Editing a minibinder against a PadR domain

The target is a PadR N-terminal domain-containing transcription regulator from an Anaerolineaceae bacterium. Its site is mostly helical, mixing charged and hydrophobic side chains, with a loop contributing a tryptophan.

Target sequence: MPGRHFNSRMGRGRGMRLRLIDPIILLSLHQEPAHGYSLMEALNKYGLVQIDISVLYRTLHQMEDMGWVTSFQEQESSQGPPRRVYHITTDGENVLAQYISDLEMRKDAMQRIIGDYQEHIKGNHTD

Starting binder, 64 residues: ELTLAEQFGEANRKNMAKAKKKVGKALEAAKGMPPEERREVYKRQKNRIKSVLYLAKERADFLQ

Predicted structure:
């Protein structure tokens, strides 16, 4: 353990929030195409209430670069400036499925901890 | 029973194997395409491999 920094990793708590951004965005777009405002609302729905709008748009640009989403200008908007609409791609759907599978694996690991506690406090000593 | 790390390792292997298979099929299908269409196929295949590596990094970062 020589040379190991004790807990100086800046991204641990924030990394967990960022790790949920991708699956929430992809899930929302899997349900329907959306503007950035709707995606901010989806993030808030799942408790990611402190995400800056600049983080959202940076994430969307990265997803577009990876081919997970596409976007184009909405042509039917006659009120105010045109809005960019995002769509999930087939490649994005595959990524979403993998994120969901990973979330299930993480849920199962957490459930094991919870279950062990519940069995312990029952005083289940059947020796 | 597999640990979370072992489950992620299996997921990474499956993801890469599927991607390599799709890349191979797409490159074979592209042989008859005009150069412009072939370039778009290549770009998508590069992105497919990048996505596998991205998810592998996300999994590794979670385990840290």
């Amino acid at each position: 353990m020589p040379g190991r920094h004790f807990n100086s990793r800046m991204g641990r708590g924030r990394g967990m929030r960022l790790r949920l951004i991708d699956p929430i965005i992809l899930l929302s777009l899997h349900q329907e195409p959306a503007h950035g405002y709707s995606l901010m609302e989806a993030l808030n729905k799942y408790g990611l209430v402190q995400i800056d709008i600049s983080v959202l748009y940076r994430t969307l640009h990265q997803m577009e670069d990876m081919g997970w989403v596409t976007s184009f200008q909405e042509q039917e908007s006659s009120q105010g400036p045109p809005r960019r609409v995002y769509h999930i791609t087939t490649d994005g759907e595959n990524v979403l499925a993998q994120y969901i599978s990973d979330l299930e694996m993480r849920k199962d690991a957490m459930q094991r901890i919870i279950g062990d506690y519940q069995e312990h406090i029952k005083g289940n000593h059947t020796d | 029973e597999l640990t979370l790390a072992e489950q992620f390792g299996e997921a990474n292997r499956k993801n890469m194997a599927k991607a390599k298979k799709k890349v191979g099929k797409a490159l074979e299908a592209a042989k008859g395409m005009p150069p412009e269409e072939r370039r778009e196929v290549y770009k998508r295949q590069k992105n497919r491999i990048k996505s596998v590596l991205y998810l592998a990094k996300e999994r590794a970062d979670f385990l840290q």

All structures and binding effects here are computed, with nothing measured. Each mutant is compared with the parent sequence, meaning the best design so far.

The first mutant, N15->K with K50->R, has no clear predicted effect. Binder R50 keeps lysine's packing on the target's M66 and adds a salt bridge to D65. However, K15 gives up a hydrogen bond to target Q98, binder R48 loses its salt bridge to D91, and binder E58 sits near the like-charged D22. Gains and losses may cancel, and the parent sequence stays.

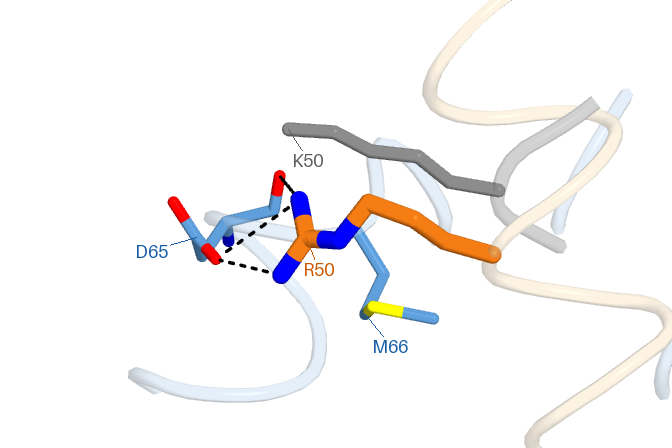
K50->R beside target D65 and M66, with the old side chain gray, the new one orange and target residues blue. Only one of the repeated predictions is pictured each time, with dashes for its possible hydrogen bonds; the description keeps to bonds found in a majority of the models.

For R48->M with R59->W, the computed call is strongly unfavorable. Both arginines sit on the binder's second helix, where R48 pairs with target D91 and R59 bonds to D102 and Q98. The replacements are uncharged, which may be why no reliable pose emerges.

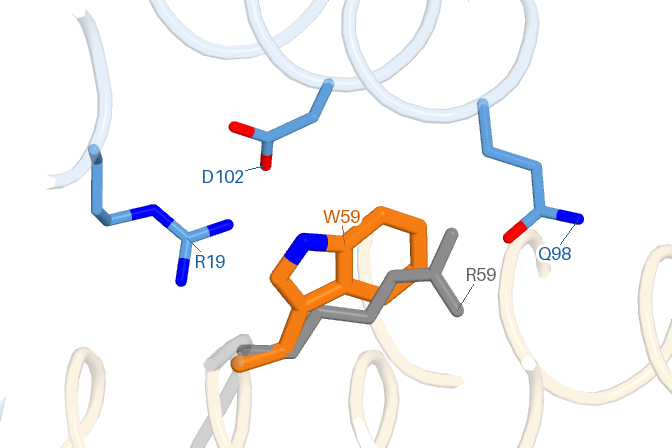
R59->W with target R19, Q98 and D102.

Should the binder carry L55->Q, E58->K and R59->Q, its predicted affinity falls sharply. In the parent sequence, L55 rests against target V95, Q98 and Y99, while E58 only grazes the site. The mutant cannot be placed confidently, plausibly because it makes a hydrophobic contact polar and removes the charge facing D102.

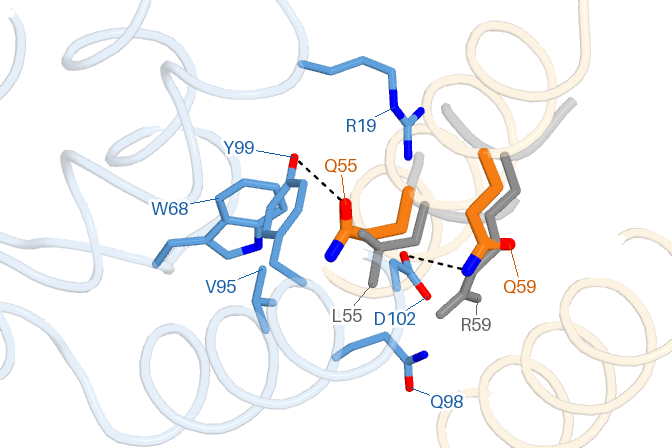
L55->Q and R59->Q with target R19, W68, V95, Q98, Y99 and D102.

R44->H, K50->Y and E58->Q together are a predicted step back. Binder Y50 still lies against target M66, and Q58 makes a backbone hydrogen bond to R19. But the shorter H44 hardly reaches target D91, and L55 slips off V95. Losing the R44 salt bridge is one likely cost.

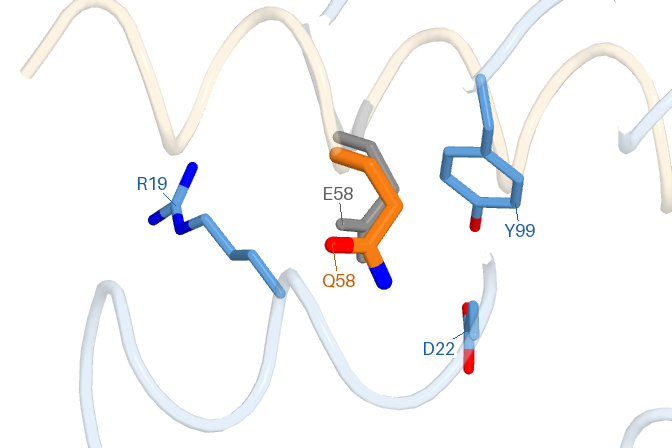
E58->Q with target R19, D22 and Y99.

With E1->D, L55->E and D61->E, modelled binding goes far down and the pose becomes uncertain. Binder E1 pairs with target R112 and D61 bonds to R19 through the backbone, and both positions stay acidic. The likelier trouble is E55, since burying a carboxylate against the target's V95 and Y99 would be costly.

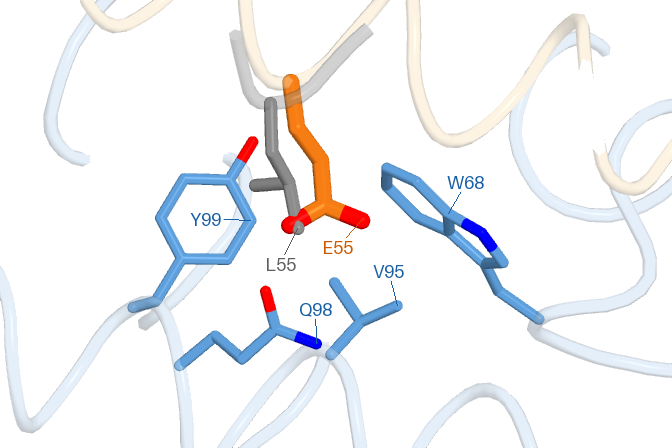
L55->E with target W68, V95, Q98 and Y99.

In silico, F8->M with N15->R should lower affinity greatly. On the binder's first helix, F8 lies against target D102 and M105, whereas methionine only brushes M105 and R106. R15 touches Q98 without asparagine's hydrogen bond, and the R48 salt bridge disappears. The broad ring may fill this spot better than a flexible chain.

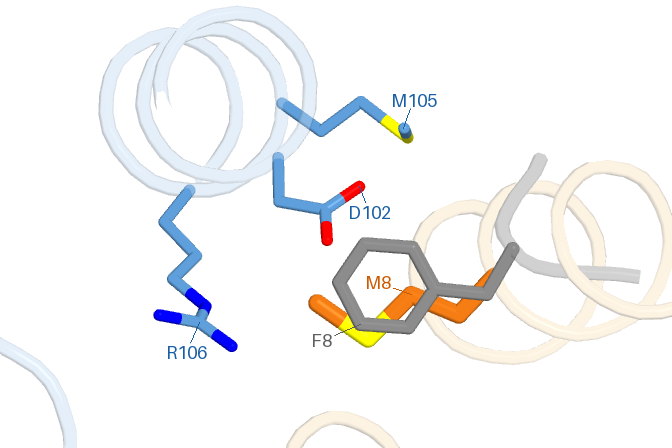
F8->M with target D102, M105 and R106.

The combination of F8->Y, R59->E and F62->W is predicted to be very unfavorable, and yields no trustworthy pose. It enlarges the binder's rings against target M105 and R106 and puts an acid opposite D102. Repulsion in place of a salt bridge is a reasonable suspect, though the rings may contribute.

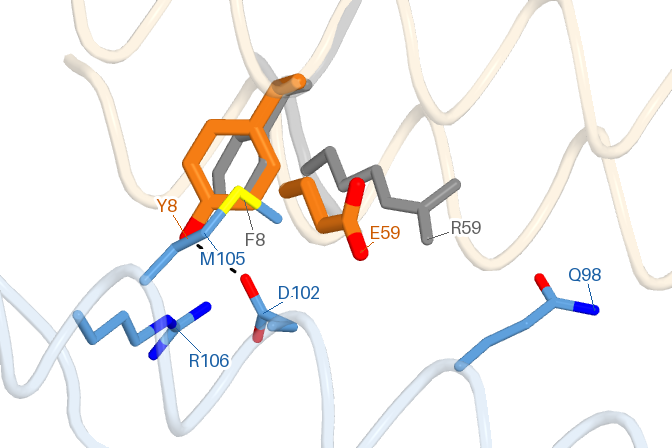
F8->Y and R59->E with target Q98, D102, M105 and R106.

For E1->Y, R44->I and E58->S, the computed verdict is a large loss. Binder Y1 and I44 find no lasting contact where their predecessors paired with target R112 and D91, and S58 just grazes Y99. Binder N15, R48 and L55 also lose contacts, suggesting that the interface loosens beyond the edited positions.

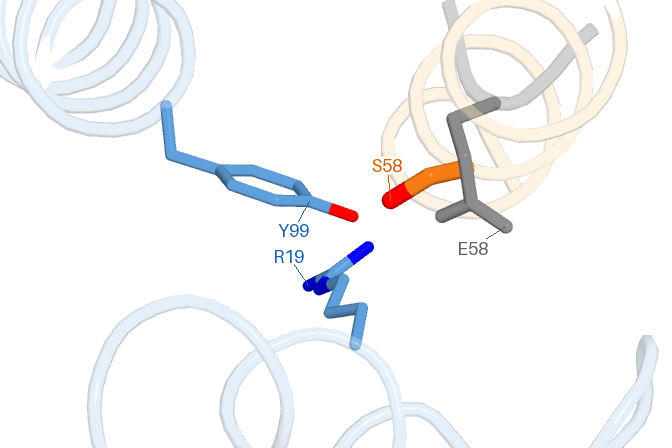
E58->S with target R19 and Y99.

If the binder takes R44->Q, L55->I and R59->N, its expected affinity drops steeply. Neutral amides cannot reproduce the salt bridges to target D91 and D102, and isoleucine branches closer to the backbone than leucine. With no dependable pose, these possible costs cannot be separated.

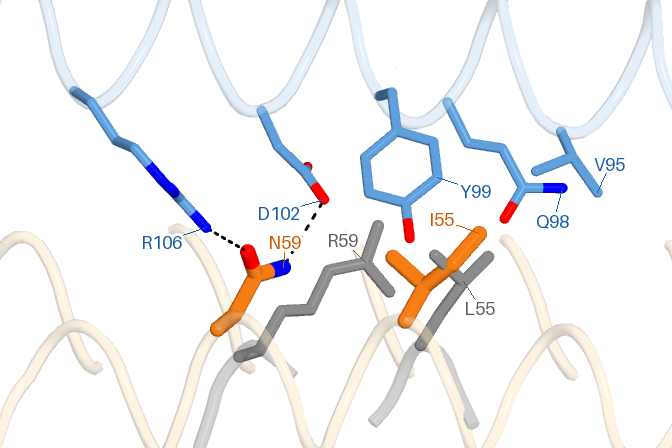
L55->I and R59->N with target V95, Q98, Y99, D102 and R106.

N15->Q, K50->W and L55->H mark a major predicted regression, again without a settled pose. They lengthen the amide facing target Q98, put a bulky ring by M66, and replace leucine with a polar ring. Histidine may suit the patch around V95 and Y99 poorly.

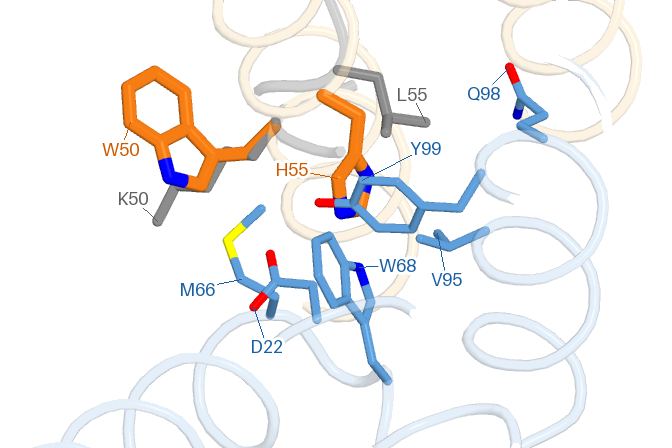
K50->W and L55->H, laid onto the earlier design's pose, with target D22, M66, W68, V95, Q98 and Y99.

With N15->A, K50->R and S51->T, predicted binding goes up. Binder R50 again bridges to target D65 while lying against M66. T51 keeps serine's hydrogen bond and packing with W68, and adds a methyl group that may improve the fit. A15 has little contact with Q98, and the R48 salt bridge is lost. Since R50 also appears in the neutral first mutant, the difference probably involves A15 or T51, but neither is isolated. All three edits enter the parent sequence.

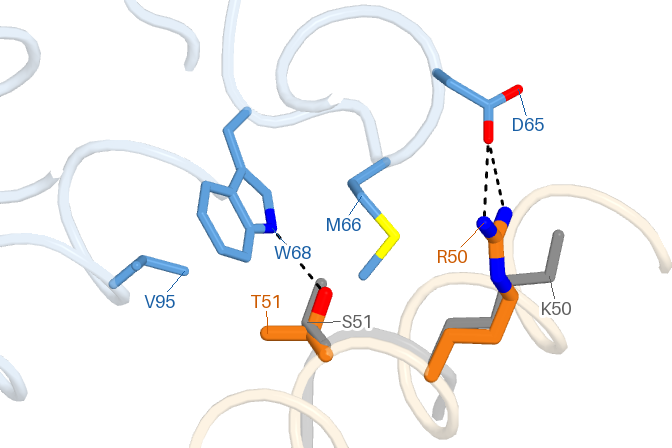
S51->T and K50->R with target D65, M66, W68 and V95.

In the model, A15->L, R50->H and D61->W should weaken binding considerably. Binder L15 gains packing on target Q98, and W61 settles against the target's G15 and R19. H50 keeps M66 but loses the salt bridge to D65. The added packing apparently cannot offset the changes in polar contacts, though that may not explain so large a drop.

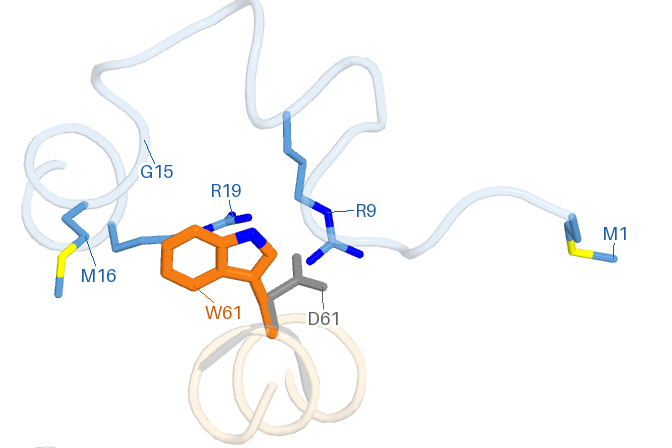
D61->W with target M1, R9, G15, M16 and R19.

T51->W with F62->W is highly unfavorable by prediction, leaving the binder's placement unresolved. In the parent sequence, the small T51 hydrogen-bonds to target W68, and F62 lies against R19 and R106. Tryptophan removes the hydroxyl at 51 and may be too large for either spot.

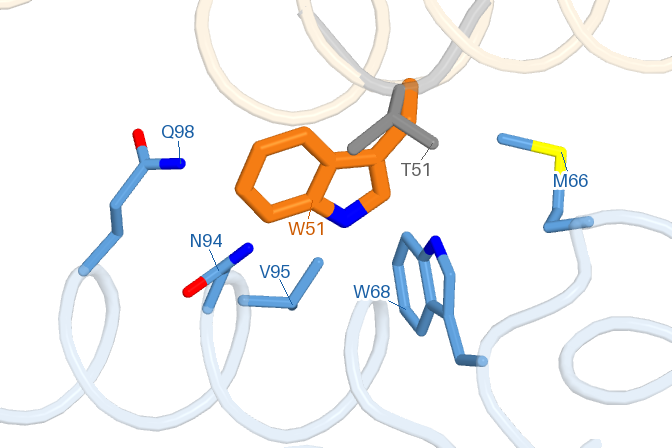
T51->W, laid onto the earlier design's pose, with target M66, W68, N94, V95 and Q98.

For L4->F with R59->K, the modelled effect is severely unfavorable, and no convincing pose forms. Lysine keeps the charge but lacks arginine's forked tip, which may be needed to engage target Q98 and D102 together. The larger F4, facing M105, could also be responsible.

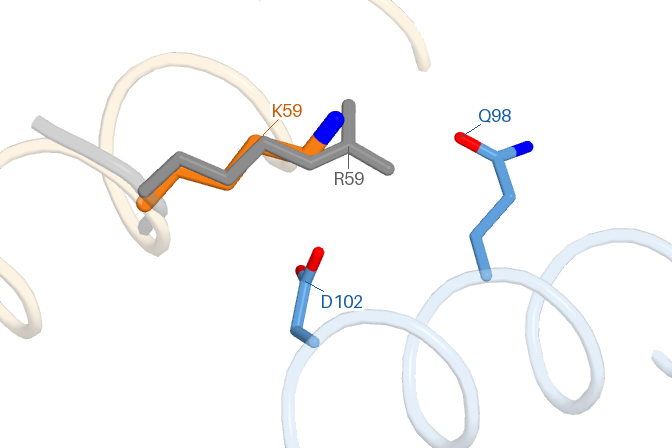
R59->K with target Q98 and D102.

Given L4->Y and Q64->Y, the binder's predicted affinity falls a long way. Y4 retains leucine's packing on target M105, hydrogen-bonds to its backbone and reaches A109. The terminal Y64 brushes target R12, where glutamine has no stable contact. These added contacts do not explain the loss.

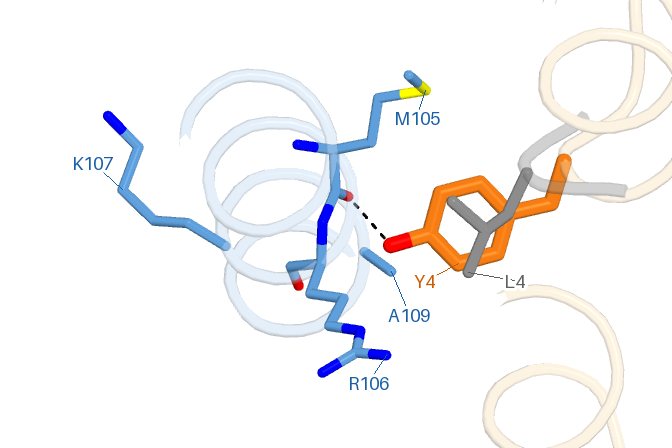
L4->Y with target M105, R106, K107 and A109.

E58->Q with F62->Y is a predicted improvement on the parent sequence, and both edits are kept. Binder Y62 lies against target R19 and R106 as phenylalanine did, and Q58 only skims R19 and Y99. The contacts change too little to explain the gain. Removing an acid near target D22 or adding a hydroxyl beside the arginines might help, although Q58 also appears in an earlier losing mutant.

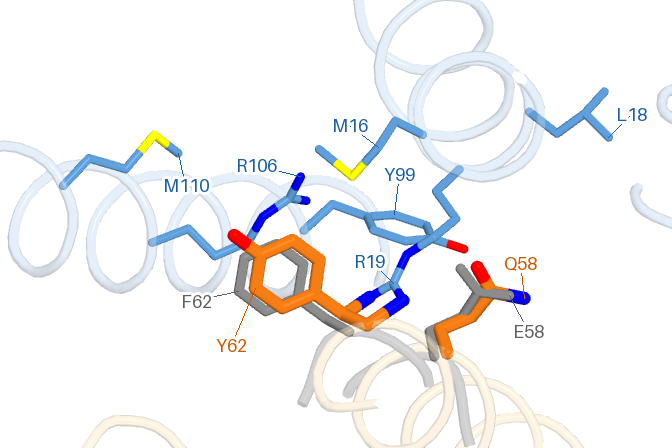
F62->Y and E58->Q with target M16, L18, R19, Y99, R106 and M110.

This last mutant is the best overall, carrying N15->A, K50->R, S51->T, E58->Q and F62->Y. It has a confidently modelled interface and is predicted to bind far better than the starting design.

Final binder: ELTLAEQFGEANRKAMAKAKKKVGKALEAAKGMPPEERREVYKRQKNRIRTVLYLAKQRADYLQ

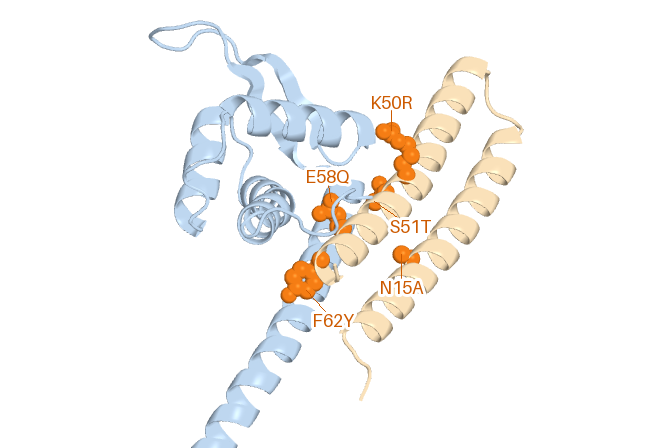
The final complex, with the target pale blue, the binder pale orange and side chains that differ from the start as orange spheres.

For this target, the predictions favor arginines at binder positions 44, 50 and 59, facing its acidic D91, D65 and D102. Between them, they favor a small hydroxyl side chain at 51 against target W68 and leucine at 55 against Q98 and Y99. Binder N47 bonds to the backbone of target D65 and M66, Y54 to D22, and the backbone of D61 to R19, though N47 and Y54 are never varied. Binder L4, Q7 and F8 cover target M105, and tyrosine at 62 lies against R19 and R106. The best design leaves position 15 small and 58 neutral.

The predictions disfavor replacing L55 or R59, even conservatively, along with removing the charge at 44, putting larger rings at 4, or using tryptophan at 51 or 62. Every mutant combines edits, so these preferences are inferences about individual positions.